# Nanobody designs against a Bacillales anti-sigma factor antagonist

Target, an anti-sigma factor antagonist from Bacillales: MFLYELAQDGQSVIVYFKGDLDIEATEILEEISQELRAFEAIQINLSEVPFVDSTGIGLLIHLVETLKRENKQVMISDMQPEVEEVFDIIQLKEILGEEIFVKTK

Starting nanobody, numbered sequentially along the chain: QVQLVESGGGLVQAGDSLRVSCAGSGFLSSFVVAGWFRQAPGKEREFVASILYSGRTYYADSVRGRFTISRDNAESMMYLQMNSLKPEDTAVYYCAANNTVRSRGGEPFEAKYWGQGTQVTVSS

Predicted complex (target, then binder):
Amino acid sequence: MFLYELAQDGQSVIVYFKGDLDIEATEILEEISQELRAFEAIQINLSEVPFVDSTGIGLLIHLVETLKRENKQVMISDMQPEVEEVFDIIQLKEILGEEIFVKTK
Amino acid sequence: QVQLVESGGGLVQAGDSLRVSCAGSGFLSSFVVAGWFRQAPGKEREFVASILYSGRTYYADSVRGRFTISRDNAESMMYLQMNSLKPEDTAVYYCAANNTVRSRGGEPFEAKYWGQGTQVTVSS
């Protein structure tokens, strides 16, 4: 089961995704996409996402590109090692831009 | 320090309308979820309505269609317009808020900050 938690700080928000990022994340990602449009800066925290597949990565790419088209600041943080390996293999940082991938303090 | 202050409560007749307000000192615009709970004498506090920073709203079944929640993020204000009031709506109404919300967690939401309450009394 895929879920999120939003944590607002002013016009900024962190969205913590929880669970496997795959086809079953579709409805939750559609829901959060609507809510994230209210913010100017979004950090997507993946620390509780243990697995991604090609469908889930496509959903994530779509979300990030939609937010960027709306001139939002988007960052992705705290990937688990297994997920980071998948992102490296598919060159996700080249697709989305290396600058959005950050380490949290 | 976060402070939530309700106002606008009072005594009205069944069928009347009333608007209660909540002012957030400093940080209401920073709450991803805010809303109203109410407590009648001898009963547990119950959820009434909530509104997310985005404007998405949720209502308890007992008030849906009669009450409207709104927020003004620029003025740090939240409102509850209560129409077609019934004696059963008599309660202390509490403003509440949180800077976090989980998926599908708007009804009821988990409140972190609470106001002192304002009395609404509906006479028959």

The complexes described here were modeled, and every binding outcome is a prediction rather than a measurement.

Candidate 1. Val101Lys: predicted binding deteriorated versus the parent sequence, here the starting nanobody. Val101, in the binder's CDR3, had packed against Leu6 on a target strand while their backbones shared a hydrogen bond. Lysine kept that bond and added a hydrogen bond to target Tyr4 and a salt bridge to target Glu31, but lost the packing on Leu6. Binder Leu52 also settled against target Glu35. The new polar contacts apparently did not make up for the lost nonpolar one, and the replacement was dropped.

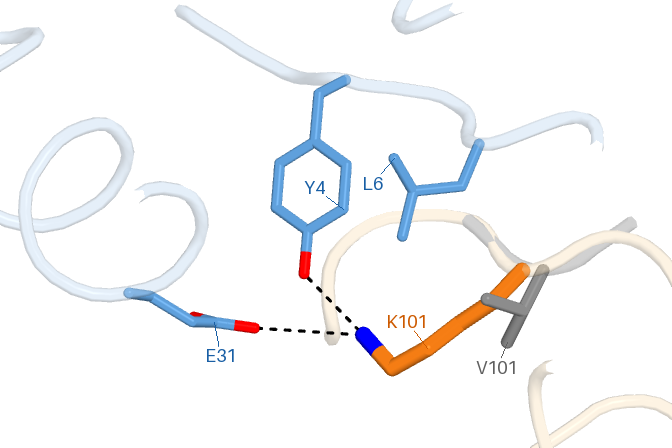
Val101Lys beside target Tyr4, Leu6 and Glu31, with the old side chain in gray, the new one in orange and target residues in blue. Only one of the repeated predictions is pictured each time, with dashes for its possible hydrogen bonds; some don't hold up in repeat predictions, and the text doesn't count them.

Candidate 2. The binder bearing Ser30Asn and Val101Ser was predicted to underperform the parent sequence by a wide margin. It could not be placed reliably on the target, so its contacts were unknown. Ser30, in CDR1, had only grazed target Gln8 and Gly10, whereas Val101 had rested on target Leu6. A small, polar serine would cover a leucine poorly, but this pair alone could not show which replacement mattered. Neither was kept.

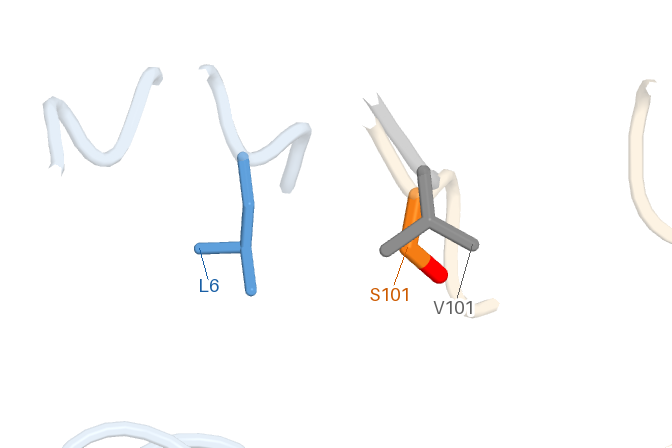
Val101Ser near target Leu6.

Candidate 3. The complex with the binder bearing Leu52Phe and Ser54Gly was predicted to be far looser than with the parent sequence, and no dependable binding arrangement emerged. Both positions lie in CDR2, by the target helix carrying Glu35. Leu52 had only brushed that glutamate, while Ser54 had packed against it and formed a hydrogen bond. Phenylalanine adds a rigid ring and glycine removes a side chain, so either might have unsettled the loop. Both were discarded.

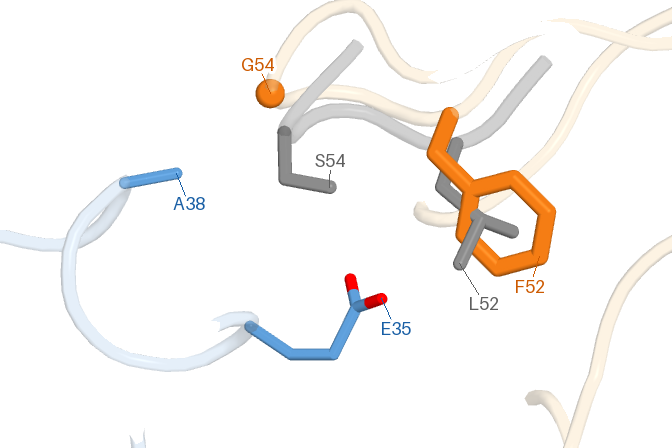
Leu52Phe and Ser54Gly near target Glu35 and Ala38.

Candidate 4. Carrying Ser54Gln and Arg104Phe, the nanobody was predicted to be a much weaker binder than the parent sequence. Its position on the target was too uncertain to read contacts from. Glutamine may have been too long for the spot where Ser54 met target Glu35. Arg104, in CDR3, had made only marginal contact with target Ile28, but replacing it removed a positive charge near an acidic helix. The effects could not be separated, and the pair was dropped.

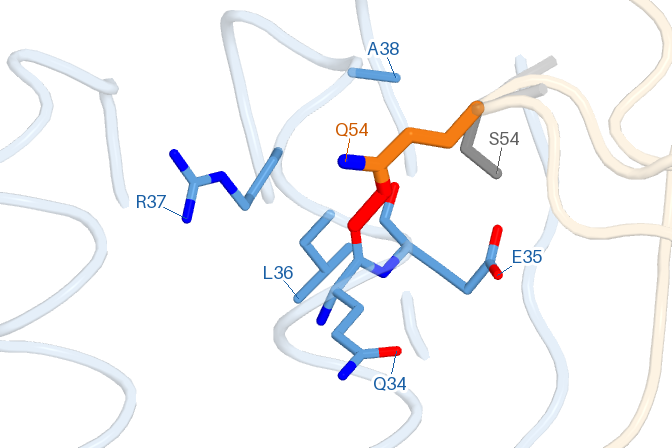
Ser54Gln beside target Gln34, Glu35, Leu36, Arg37 and Ala38.

Candidate 5. The Ser30Thr and Val32His mutant looked like a large step backward in the predictions, with no trustworthy model of the complex. In CDR1, Ser30 had been peripheral, while Val32 had packed on target Leu6 and Gln8 and made a hydrogen bond to Gln8 involving the backbone. A larger, more polar histidine might fit there poorly, although it was not tested alone. The parent sequence was unchanged.

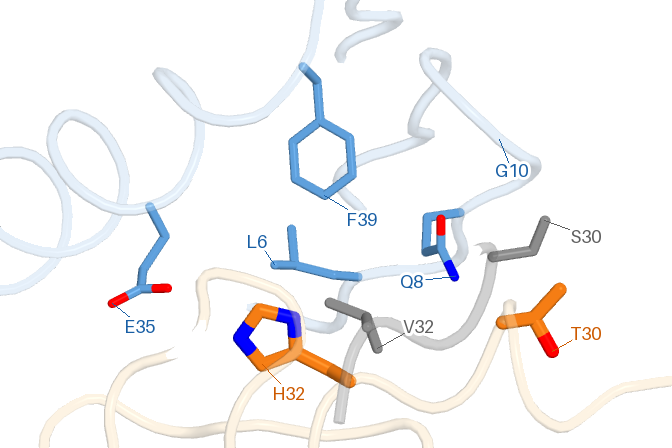
Ser30Thr and Val32His with target Leu6, Gln8, Gly10, Glu35 and Phe39.

Candidate 6. Leu52Ile sharply weakened predicted binding relative to the parent sequence and left the binder without a reliable placement. Leu52 had scarcely met target Glu35, so the contacts did not explain the size of the loss. Isoleucine is the same size as leucine but branches next to the backbone. Together with the phenylalanine in candidate 3, this suggested that CDR2 might depend on leucine's particular shape. Leucine was retained.

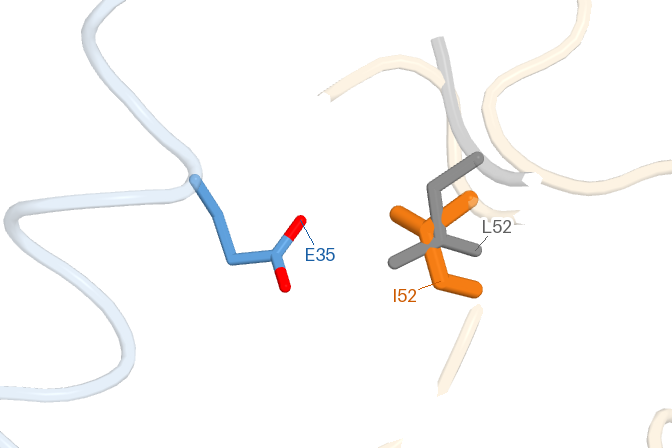
Leu52Ile near target Glu35.

Candidate 7. Val101Tyr: predicted binding improved over the parent sequence. Tyrosine preserved both the backbone hydrogen bond and the packing with target Leu6, and it extended the packing to target Tyr4. Binder Arg56, in CDR2, also came to lie against target Glu31. The aromatic ring probably suited the site because it could cover neighboring side chains on the same face of the strand, whereas lysine had reached Tyr4 at the expense of Leu6. This candidate became the parent sequence.

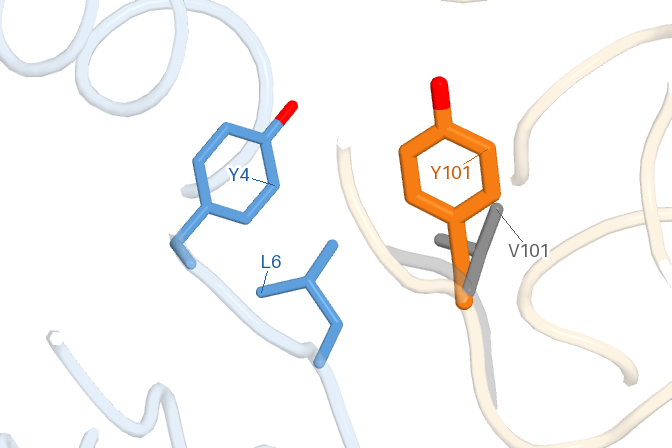
Val101Tyr with target Tyr4 and Leu6.

Candidate 8. The binder bearing Arg56Leu and Asn99Asp badly underperformed the parent sequence in the predictions. Arg56 had packed on target Glu31 and Glu35 and formed salt bridges with them, while leucine retained only the packing on Glu35. In CDR3, Asp99 kept the backbone hydrogen bond that Asn99 had made with target Gln8. The contacts pointed to lost charge pairing as the likely cause, though neither replacement was isolated. Both were dropped.

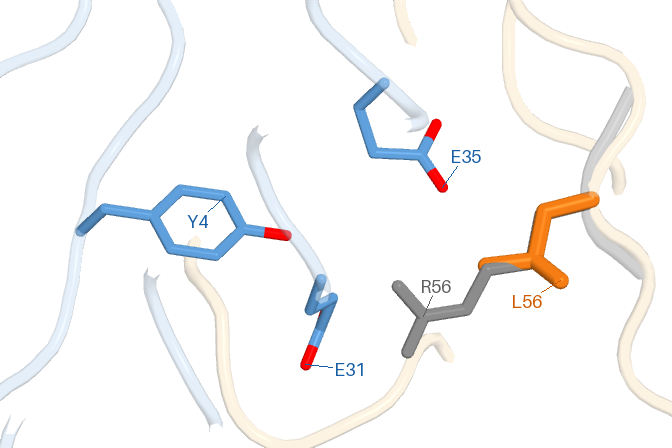
Arg56Leu with target Tyr4, Glu31 and Glu35.

Candidate 9. With Leu52Tyr and Tyr53Leu, the modeled complex was likely far looser than with the parent sequence, and its geometry could not be trusted. In the parent sequence, Leu52 packed against target Glu35. Tyr53 spanned Gln8 on the target's strand, Ala38 on its helix and Phe39 in the loop just beyond. Moving the aromatic ring back by one position may have crowded the first site while underfilling the second. Neither replacement was carried forward.

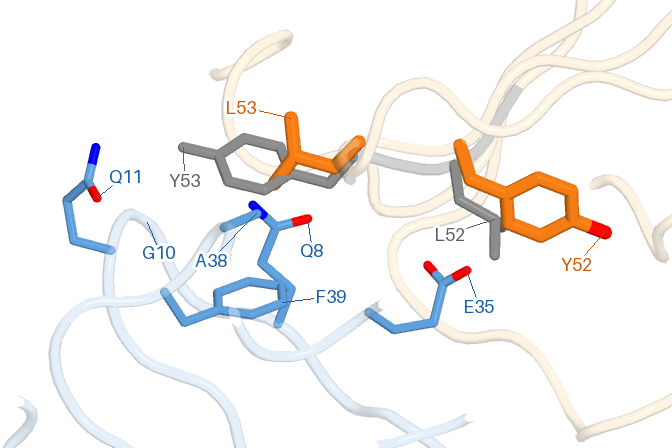
Leu52Tyr and Tyr53Leu with target Gln8, Gly10, Gln11, Glu35, Ala38 and Phe39.

Candidate 10. Carrying Tyr53Leu alone, the nanobody was predicted to be a weaker binder than the parent sequence. Leucine still packed on target Ala38 and Phe39 but no longer reached Gln8. The loss of tyrosine's length or flat ring was a plausible explanation. The decline was milder than in candidate 9, suggesting that Leu52Tyr had added to the damage there. Tyr53 stayed.

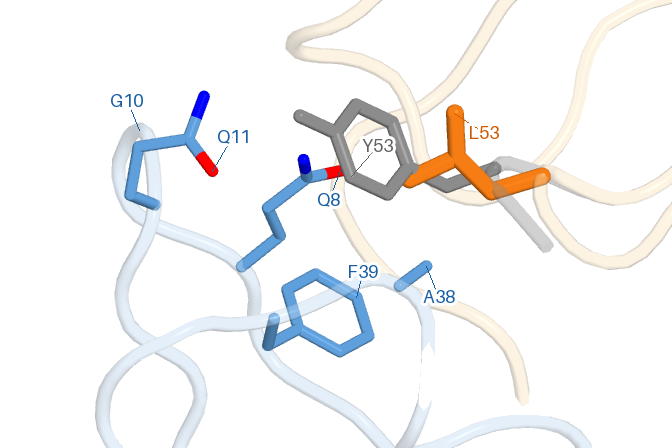
Tyr53Leu with target Gln8, Gly10, Gln11, Ala38 and Phe39.

Candidate 11. The Tyr53His and Thr100Ile mutant came out about even with the parent sequence in predicted binding. Like leucine, histidine kept the packing on target Ala38 and Phe39 and lost Gln8. In CDR3, Thr100 had packed on target Ala7, and the larger isoleucine also reached Glu5. Histidine's flat ring may have been an adequate substitute for tyrosine, or the added packing at position 100 may have offset a loss. The pair was not adopted.

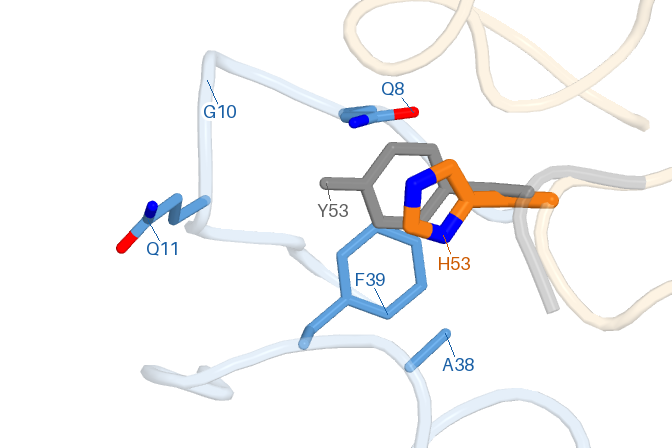
Tyr53His with target Gln8, Gly10, Gln11, Ala38 and Phe39.

Candidate 12. Leu52Ile with Ser54Val greatly weakened predicted binding against the parent sequence, and no credible complex was obtained. Both original residues had packed on target Glu35, and Ser54 had also formed a hydrogen bond with it, which valine's side chain cannot do. However, Leu52Ile alone had produced a similar result in the starting nanobody, so little could be learned about valine. Both replacements were discarded.

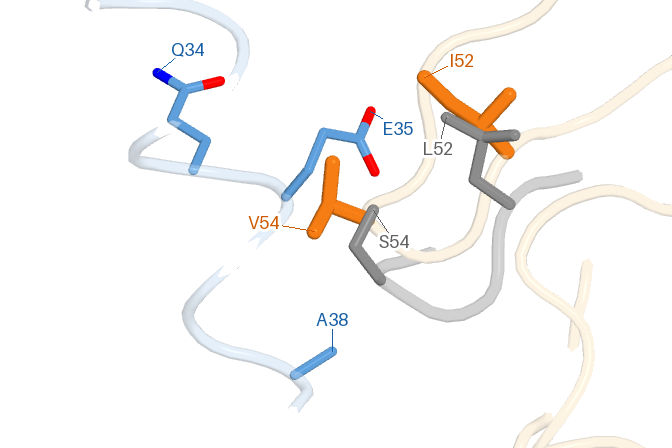
Leu52Ile and Ser54Val near target Gln34, Glu35 and Ala38.

Candidate 13. Ser30Asn: predicted binding held steady versus the parent sequence. Asparagine, like serine, only skimmed target Gln8 and Gly10, as expected for a small polar residue at the rim of the interface. This made Val101Ser the likelier cause of the loss in candidate 2, although the parent sequence had since changed. Ser30 was retained.

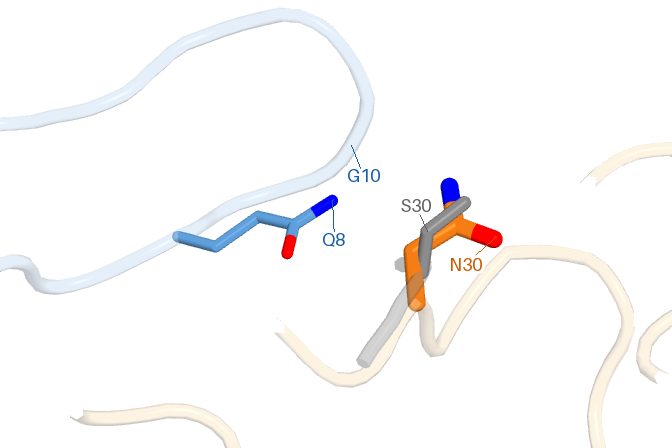
Ser30Asn near target Gln8 and Gly10.

Candidate 14. The binder bearing Ser54Gly and Asn99Glu was predicted to outperform the parent sequence. Gly54 gave up serine's packing on target Glu35 and bonded to that residue through a backbone hydrogen bond. Binder Arg56 likewise exchanged its salt bridge with Glu35 for a hydrogen bond involving the backbone. Glu99 kept the main-chain pairing with target Gln8. Glycine may have let CDR2 sit more comfortably against the helix, but the gain could not be assigned to either replacement. Its presence here also suggested that Leu52Phe had been the larger problem in candidate 3. Both replacements entered the parent sequence.

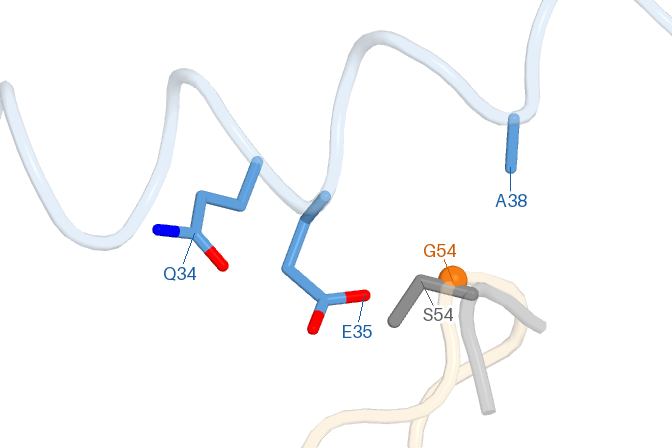
Ser54Gly with target Gln34, Glu35 and Ala38.

Candidate 15. The complex with the binder bearing Ser30Thr and Gly55Pro was predicted to be much looser than with the parent sequence. Position 30 remained barely in contact with target Gln8, and position 55 with target Glu35, while binder Ser29 gained a backbone hydrogen bond to target Gly10. These contacts did not account for the decline. Proline restricts the backbone and might have strained the CDR2 turn, but Ser30Thr, also present in candidate 5, could not be excluded. The pair was dropped.

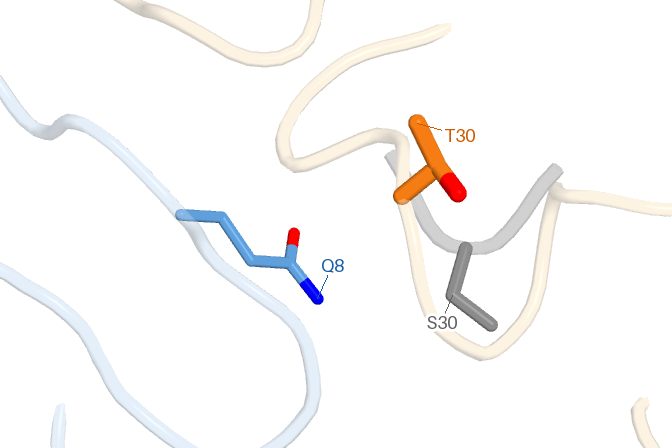
Ser30Thr near target Gln8.

Candidate 16. Carrying Glu99Asp, the nanobody was predicted to bind about as well as the parent sequence. The backbone hydrogen bond with target Gln8 survived the shortening of the side chain. In CDR2, Arg56 lost its packing and hydrogen bond with target Glu35, while Tyr53 gained a hydrogen bond to that residue involving the backbone. The tolerance of aspartate here supported Arg56Leu as the main liability in candidate 8. Glu99 was kept.

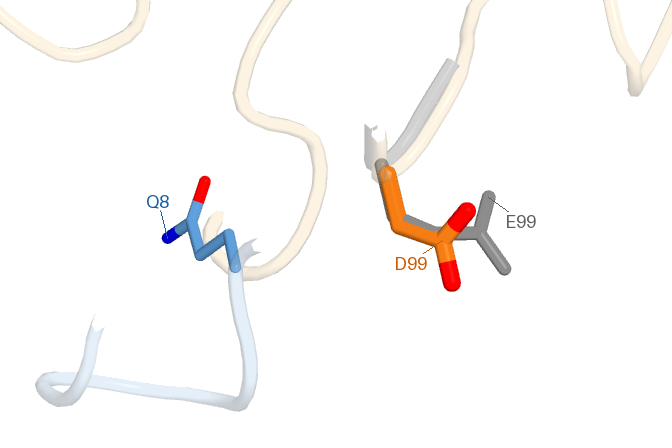
Glu99Asp near target Gln8.

The best design was candidate 14, which carried Ser54Gly, Asn99Glu and Val101Tyr. It was predicted to bind better than the starting nanobody, with moderate confidence in the modeled interface.

Final sequence: QVQLVESGGGLVQAGDSLRVSCAGSGFLSSFVVAGWFRQAPGKEREFVASILYGGRTYYADSVRGRFTISRDNAESMMYLQMNSLKPEDTAVYYCAANETYRSRGGEPFEAKYWGQGTQVTVSS

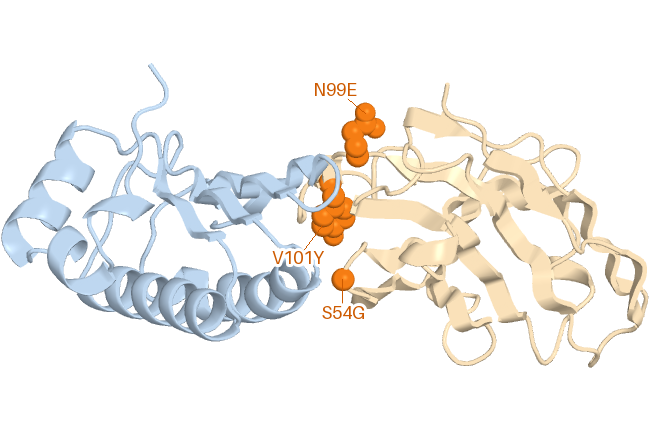
The final complex, with the target in pale blue, the binder in pale orange and the side chains that differ from the start as orange spheres.

The predictions favored a binder that paired with the target's strand from Tyr4 to Gln8. Binder residues 99, 101 and 103 made backbone hydrogen bonds with target Gln8, Leu6 and Tyr4, and position 99 kept its bond as asparagine, aspartate or glutamate. Position 101 did best with an aromatic side chain covering target Tyr4 and Leu6. Binder Val32 added compact nonpolar packing on Leu6 and Gln8, and Thr100 rested on Ala7.

Along the target's acidic helix, the predictions favored positive charge and a closely fitting CDR2. In the final model, binder Arg56 and Arg104 formed salt bridges with target Glu31, and Arg104 also packed on Ile28. Binder Leu52 and Gly54 met target Glu35, while the ring of Tyr53 spanned target Gln8, Ala38 and Phe39.

The clearest things to avoid were lysine at binder position 101, leucine at 53 and isoleucine at 52, where every replacement tried accompanied a large predicted loss. Histidine at 32, glutamine or valine at 54, proline at 55, serine at 101 and the removal of either interface arginine were also suspect, although each was seen only alongside another replacement.